# Mutations in an antibody Fv designed against ketohydroxyglutarate aldolase

The starting design was an antibody Fv modelled against a helix and a neighbouring strand of ketohydroxyglutarate aldolase from Pseudonocardia. All structures and outcomes here were computational predictions rather than laboratory measurements.

Target sequence: MSGRVLVSVTDGHAIDDVAAACAAAGLQVEKVLRGVGVVVGTCDDAQRAGLAGIAGVGSVEPDREIRLPPPGSDVQ

Starting design: VH: QVQLVESGGGVVQPGRSLRLSCASSGFTFSDYIMHWVRQPPGKGLEWVAFILSDGENQYYSDSVKGRFTISRDNSKNTVYLQMNSLRAEDTALYYCARDGDGSRYLFNLAYWGQGTLVTVSS VL: EIVLTQSPSSLSASVQDRVTITCRASQVIFSNLAWFQQKPGKAPKLLIYAADTLQSGVPSRFRGSGSGTDFTLTISSLQPEDFATYYCQQLASALSTFGGGTKVDIK

Backbone model:
């Protein structure tokens, strides 16, 4: 299952380097938020687990899991 | 003002090695990720490798992995490509290019060298 | 791996024609796409990045559009200096890839 994740970048690491390393590990980088030190992208659960081991990654948080509601539901 | 100059190309036999250099000036080299991109004569562009700004992490296309090594010397403002076990299909013009300018996007390759030609033939 | 499929592979056009080139990605890349122009014997020249942002010094007749998987480069009125090969590049993945190119020849 693929989902959007927020990858925080720790002090002492160049955010562009961390973003490129995450992309090498399968993160499809959407944007690099330099002001808050976050890389936004999309990956599956296996790729997400691998991102935590990359130098300069502080945390990897799911942005939001989107699920289709059951048929007839008024929940998006 | 940004300049990238590749060198080290030539004619070599299959199975031999070559080392390419890309000397840079006009920017703070140690701030930037650097790439090699190649173009076989009469064909399209093929990304080869990139190296992170501190030189500690390198990434390769499947076509060269295990045979090529990208490296950099930040004190000399130079990126290198060590090409081992060369094959005829490695024949190409090899460009270096600078990644990034502080924008929100990676792989913004606005600055390229003129390339150095590698010909692998017997 | 993200595969970029450009079409057409070549085209012939006259000066002042409107030219449209497409690039289709094998998976969603949002707006992480660049367009390059290359003339024989020269390094590629960046035209457009972020799918639709014109690089400084590039004439306004070039326009990029699209997002997700389907992207378009349009030249609104082709000029003699525009006869070249055009490449798309995806910018979101570590295995950065290029499309196969589109050669634009004079008719």
């Amino acid at each position: 299952m693929s989902g959007r994740v927020l990858v925080s970048v720790t002090d002492g690491h160049a955010i562009d380097d961390v973003a490129a390393a995450c992309a090498a590990a399968g993160l499809q980088v959407e944007k690099v938020l330099r002001g808050v030190g976050v890389v936004v992208g999309t990956c599956d659960d296996a790729q997400r687990a691998g991102l935590a081991g990359i130098a300069g990654v502080g945390s990897v948080e799911p942005d939001r899991e989107i699920r289709l509601p059951p048929p007839g539901s008024d929940v998006q | 003002q940004v300049q990238l100059v590749e060198s080290g190309g030539g004619v070599v036999q299959p199975g031999r090695s070559l080392r390419l250099s890309c000397a840079s000036s006009g920017f703070t080299f140690s701030d930037y990720i650097m790439h090699w991109v190649r173009q076989p004569p009469g064909k399209g562009l093929e990304w080869v490798a990139f190296i992170l700004s501190d030189g500690e992490n390198q990434y390769y296309s499947d076509s060269v992995k295990g045979r090529f090594t990208i490296s950099r010397d930040n004190s000399k403002n130079t990126v290198y490509l060590q090409m081992n076990s060369l094959r005829a299909e490695d024949t190409a013009l090899y460009y270096c290019a600078r990644d990034g300018d502080g924008s929100r996007y990676l792989f913004n390759l606005a600055y390229w060298g003129q390339g150095t030609l590698v010909t692998v033939s017997s | 791996e993200i595969v970029l499929t450009q079409s057409p592979s070549s085209l012939s056009a006259s000066v002042q024609d409107r030219v449209t080139i497409t690039c289709r990605a094998s998976q969603v890349i949002f707006s992480n796409l660049a367009w390059f122009q290359q003339k024989p014997g020269k390094a590629p020249k960046l035209l457009i990045y972020a799918a639709d942002t014109l690089q400084s010094g590039v004439p306004s007749r070039f326009r990029g559009s699209g997002s997700g998987t389907d992207f378009t480069l349009t030249i609104s009125s082709l000029q003699p200096e525009d006869f070249a090969t055009y490449y798309c590049q995806q910018l979101a993945s570590a295995l950065s890839t290029f499309g196969g190119g589109t050669k634009v020849d004079i008719k």

HC and LC denote the binder's heavy and light chains, each numbered sequentially. Along the target helix, HC I33, L52, F50 and Y59 rested against target D16, D17, A20 and A24, respectively. CDR-H3 reached target V32 and R34 through backbone hydrogen bonds, while the LC loops gathered around target Q28 and V29 in the strand.

## HC S53R and HC S103Q

The first design combined HC S53R and S103Q, and the prediction was weaker binding. In CDR-H2, arginine kept the backbone hydrogen bond to target D17, replaced serine's side-chain bond with a salt bridge, and lay against target A14 and D17. HC Q103 retained the backbone bond to target R34. Target Q28 gained a hydrogen bond from LC Q27 but lost contact with LC A92. These contacts did not readily explain the decline, and the starting design was retained.

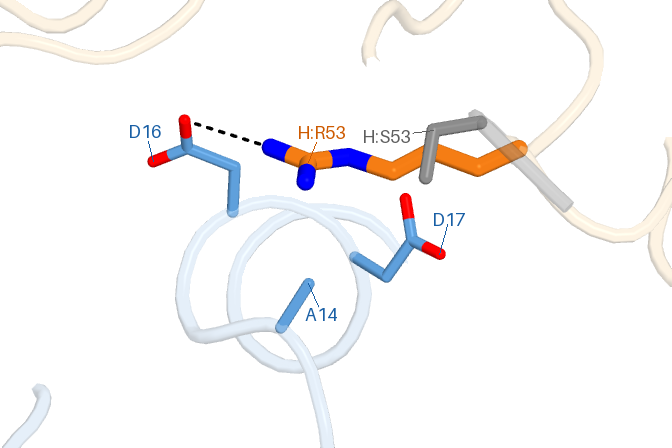
HC S53R near target A14, D16 and D17, with the old side chain in gray, the new one in orange and target residues in blue. The close-ups each come from a single predicted structure, whose polar contacts are dashed; the text counts only contacts that most of the models share.

## LC A92S

In this binder, LC A92S was predicted to strengthen binding. The CDR-L3 alanine had simply rested against target Q28, whereas serine hydrogen-bonded to it, and LC Q27 now did so too. A small hydroxyl-bearing side chain probably suited the polar groups along this strand. The mutation was carried forward.

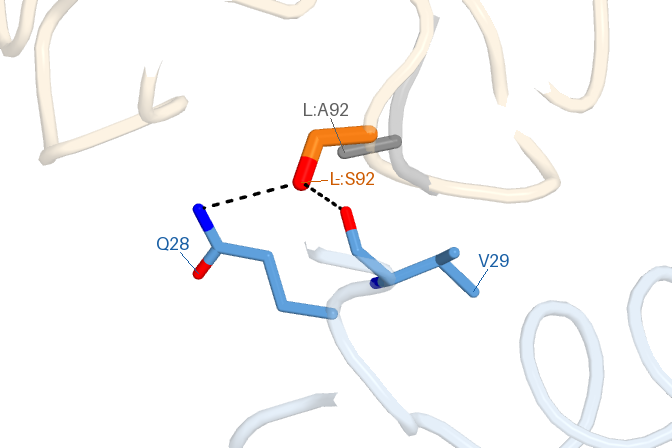
LC A92S beside target Q28 and V29.

## HC L52F and HC R104K

Against the target, the form with HC L52F and R104K was predicted to perform far worse than the best design so far. HC L52 had contacted target D17, and HC R104 had paired its backbone with that of target V32. The variant could not be placed reliably, so its contacts offered no explanation. Both mutations were dropped.

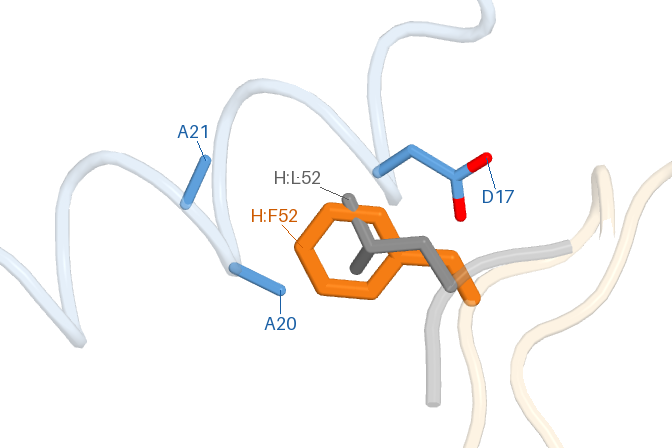
HC L52F with target D17, A20 and A21.

## HC Y59K and LC Q27G

For HC Y59K with LC Q27G, the prediction was a large loss of binding. The tyrosine had covered target A21 and A24 on the helix, and the glutamine had hydrogen-bonded to target Q28. No dependable pose emerged. Losing an aromatic cover or a polar partner could each have been costly, and neither mutation was kept.

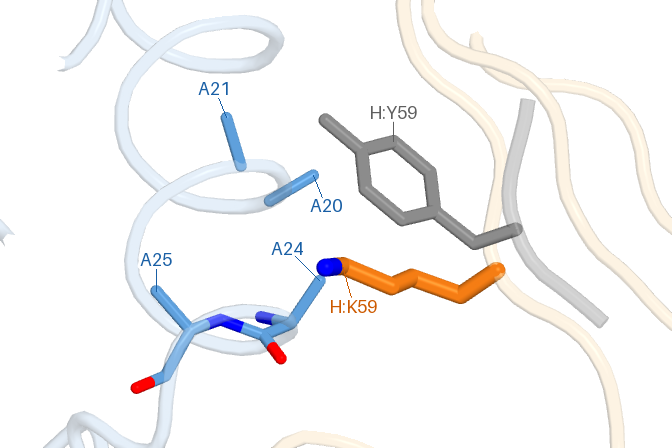
HC Y59K superimposed on the earlier design's pose, with target A20, A21, A24 and A25.

## LC V28H and LC S93L

In this binder, LC V28H and S93L left predicted binding about the same. LC V28 had only grazed target Q28, while histidine made a backbone hydrogen bond to it. LC S93 had brushed target A23, while leucine lay against target G26. However, LC Q27 and S92 lost their bonds to target Q28, and HC R104 approached the like-charged target K31. Gains and losses may have cancelled, and the pair was not adopted.

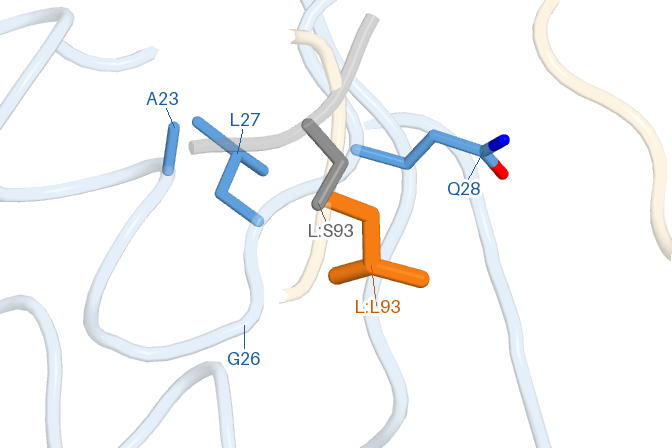
LC S93L among target A23, G26, L27 and Q28.

## HC F29S and HC R104D

The form with HC F29S and R104D was predicted to outperform the best design so far. HC position 29, in CDR-H1, made no persistent target contact before or after. Aspartate at HC 104 preserved the backbone pairing with target V32, and HC D54 gained a backbone hydrogen bond to target D17. A negative charge plausibly suited the neighbourhood of target K31 and R34 better than arginine had, although this design did not separate the mutations. Both were carried forward.

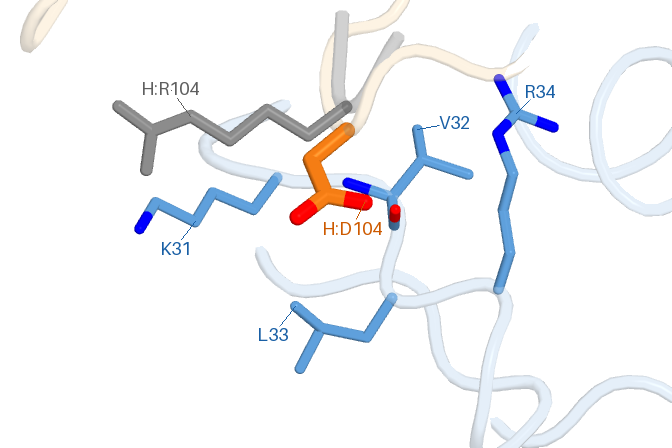
HC R104D alongside target K31, V32, L33 and R34.

## HC N108T and LC S31D

HC N108T and LC S31D were examined next, and the prediction was enhanced binding. Neither position held a stable target contact with either side chain. Elsewhere in CDR-H3, HC D104 settled against target V32 and HC F107 against target A23. The benefit may have been indirect, through loop positioning or longer-range attraction between LC D31 and target K31. Both mutations were retained.

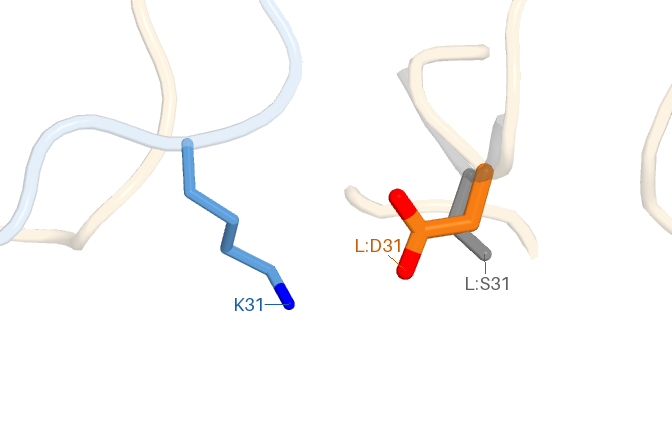
LC S31D with target K31.

## HC D104R and HC Y105D

In this binder, HC D104R and Y105D were predicted to reduce binding. The restored arginine made a backbone hydrogen bond to target R34 but gave up aspartate's pairing and packing with target V32. HC Y105 had lain against target K31, whereas aspartate found no lasting contact despite its complementary charge. A looser hold on the strand was the likely cost, and the pair was discarded.

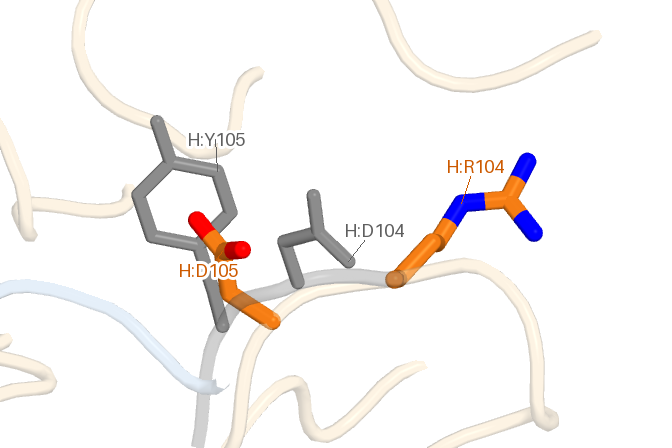
HC D104R and Y105D, with the old binder superimposed on the new pose and no target residue close enough to be drawn.

## HC L52W and HC D54A

Against the target, the form with HC L52W and D54A was computed to fare far worse than the best design so far. Leucine had contacted target D17, while tryptophan spread across target H13, D17, A21 and A55 and hydrogen-bonded to the D17 backbone. Alanine removed an acidic group near target D17 but lost the backbone bond to it. HC I33 and the like-charged HC E56 also closed in on that aspartate. The bulky ring may have displaced CDR-H2, consistent with the earlier design containing HC L52F, although neither substitution was tested alone. Both mutations were rejected.

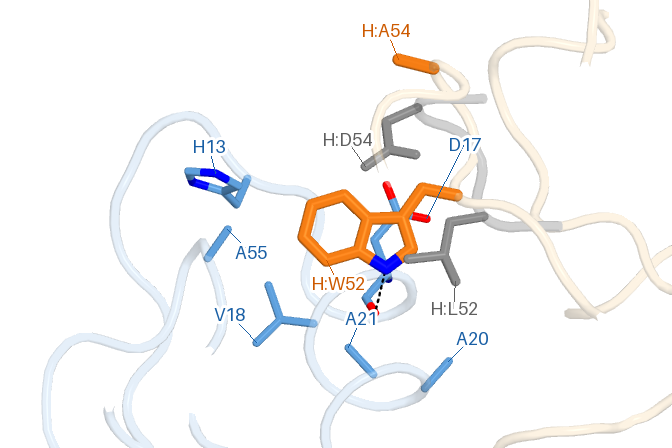
HC L52W and D54A with target H13, D17, V18, A20, A21 and A55.

## HC L106F and LC N32V

For HC L106F with LC N32V, the prediction was sharply reduced binding. Phenylalanine kept leucine's contacts with target A19 and A20 but exchanged target D16 for V29 and V32. In CDR-L1, asparagine had hydrogen-bonded to the backbone of target V29 and E30, which valine scarcely reached. LC F30 gained contact with target T42, while HC Y105 left target K31. Valine's lack of a polar side chain probably contributed to the loss. Neither mutation was kept.

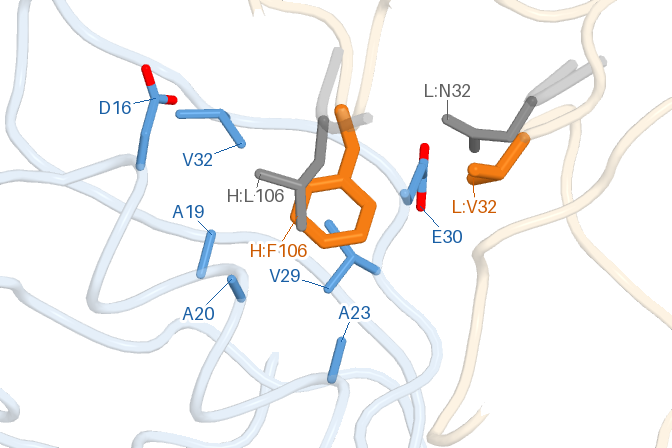
HC L106F and LC N32V with target D16, A19, A20, A23, V29, E30 and V32.

## HC S53H

In this binder, HC S53H lowered predicted binding. Like serine, histidine made backbone and side-chain hydrogen bonds to target D17, and it added packing against target A14 and D17. The adjacent HC D54, however, lost its backbone bond to target D17. Accommodating the ring may have shifted the loop, and serine was retained.

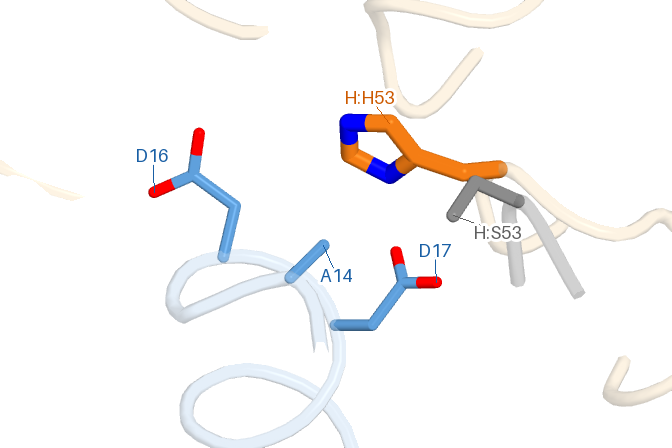
HC S53H beside target A14, D16 and D17.

## LC N32F and LC S92L

The form with LC N32F and S92L was predicted to bind less well than the best design so far. Phenylalanine lay against target V29 and E30 without asparagine's hydrogen bonds. Leucine kept the contact with target Q28 and the backbone pairing with target V29, but lacked the hydroxyl through which serine had by now bonded to that backbone. LC V28 and F30 lost their contacts with target Q28, as did HC Y105 with target K31. Nonpolar bulk appeared a poor substitute for hydrogen bonding at the strand edge, and the pair was dropped.

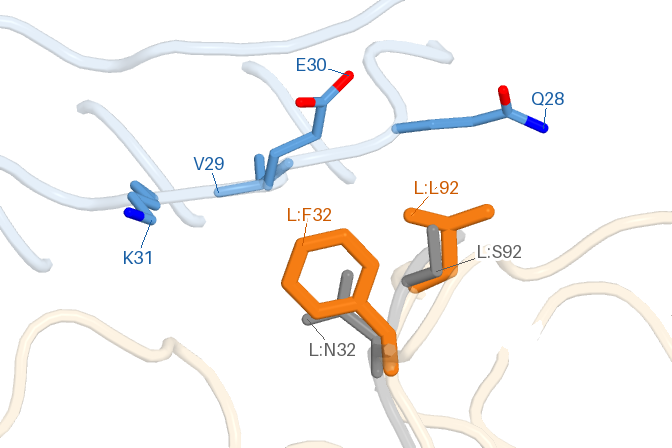
LC S92L and N32F near target Q28, V29, E30 and K31, with the old binder superimposed on the new pose.

## HC S53N and HC G102A

HC S53N was combined with G102A, and the prediction was diminished binding. Asparagine touched target D17 and kept the backbone bond, but not serine's side-chain bond. Alanine lost the backbone bond that glycine had made to target R34, perhaps because CDR-H3 relied on glycine's conformational freedom. HC D104 and F107 lost their packing with target V32 and A23, respectively, and HC D99 approached the like-charged target D16. Neither mutation was adopted.

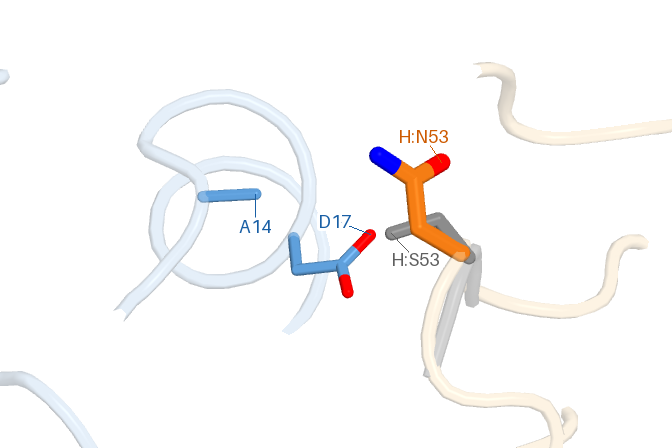
HC S53N near target A14 and D17.

## HC L106R

In this binder, HC L106R was expected to weaken binding. Leucine had sat against target D16, A19 and A20, whereas arginine only skimmed target K31. Its neighbours also let go, HC D104 of target V32 and HC Y105 of target K31. This single mutation suggested that a hydrophobic contact with the helix helped hold CDR-H3 against the strand. Leucine was retained.

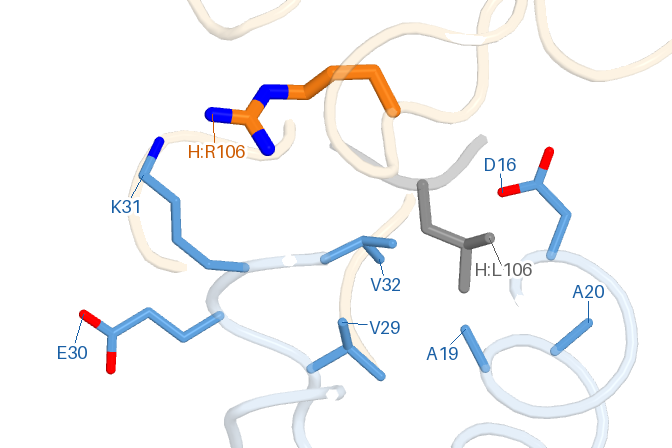
HC L106R with target D16, A19, A20 and V29 through V32.

## HC D104R and LC S92A

Against the target, the form with HC D104R and LC S92A was predicted to fall far below the best design so far. Both mutations restored starting residues. Arginine lost the pairing and packing with target V32, making only marginal contact with target K31, V32 and R34. Alanine kept the backbone pairing with target V29 but lost the hydroxyl bond and the contact with target Q28. HC Y105 again left target K31. The result agreed with the earlier gains involving these positions, and both reversions were discarded.

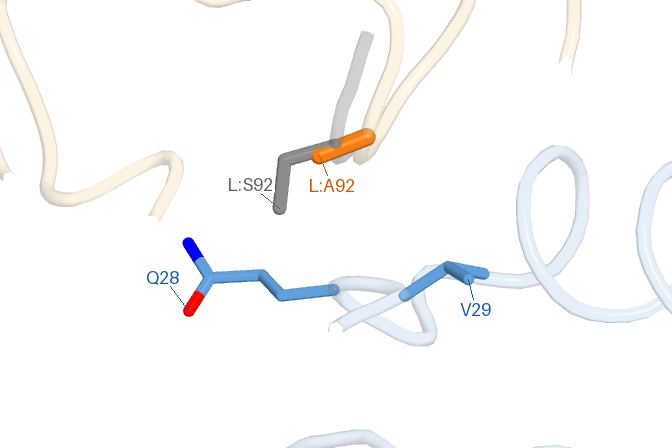
LC S92A beside target Q28 and V29.

## HC S53R and LC S96I

For HC S53R with LC S96I, the prediction was stronger binding. Arginine gave up serine's side-chain bond to target D17, kept the backbone bond and lay against target A14 and D17, this time without a salt bridge. LC position 96 had no persistent target contact as either serine or isoleucine. HC S53R had accompanied a decline with a different partner and background, so the gain could not be assigned to it alone. Both mutations were kept.

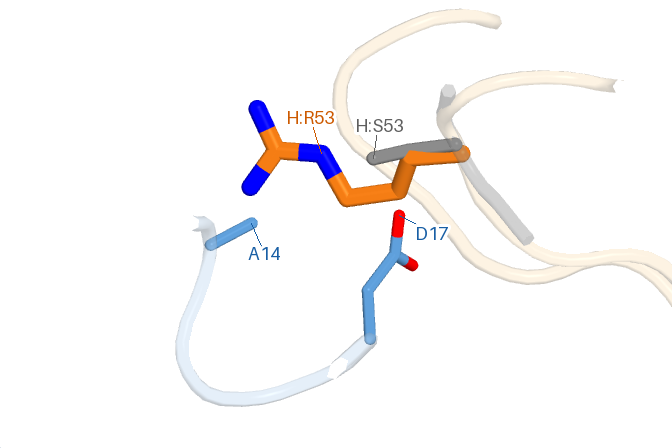
HC S53R with target A14 and D17.

## The final design and the target's preferences

The best design overall carried HC F29S, S53R, R104D and N108T with LC S31D, A92S and S96I. It was predicted to bind far better than the starting design, and its interface was modelled with confidence.

Final design: VH: QVQLVESGGGVVQPGRSLRLSCASSGFTSSDYIMHWVRQPPGKGLEWVAFILRDGENQYYSDSVKGRFTISRDNSKNTVYLQMNSLRAEDTALYYCARDGDGSDYLFTLAYWGQGTLVTVSS VL: EIVLTQSPSSLSASVQDRVTITCRASQVIFDNLAWFQQKPGKAPKLLIYAADTLQSGVPSRFRGSGSGTDFTLTISSLQPEDFATYYCQQLSSALITFGGGTKVDIK

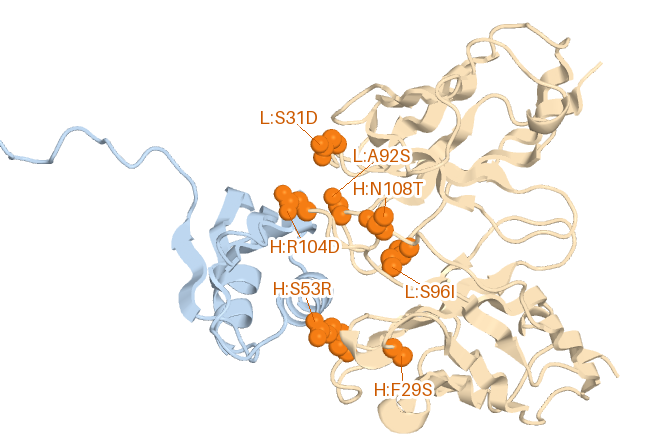
The whole final complex, with the target in pale blue, the binder in pale orange and side chains that differ from the start as orange spheres.

Along the target strand, the predictions favored compact polar side chains. LC N32 and S92 hydrogen-bonded to the backbone around target V29 and E30, and LC A92S was the only improvement isolated by a single mutation. Near the basic target K31 and R34, the favored arrangement had aspartate at HC 104 paired with target V32, tyrosine at HC 105 against target K31, and glycine at HC 102 bonded to target R34.

On the alanine-rich target helix, the predictions favored keeping hydrophobic and aromatic contacts from HC F50, L52, Y59, L106 and F107. HC 53 kept its backbone bond to target D17 with every residue tried, but histidine was unfavorable and designs with arginine gave mixed results.

The predictions argued against arginine at HC 106. With less certainty, because the mutations came in pairs, they also disfavored large aromatics at HC 52, lysine at HC 59, positive charge at HC 104 and nonpolar residues at LC 32. Designs that added contacts while giving up hydrogen bonds to the target strand showed no gain in predicted binding.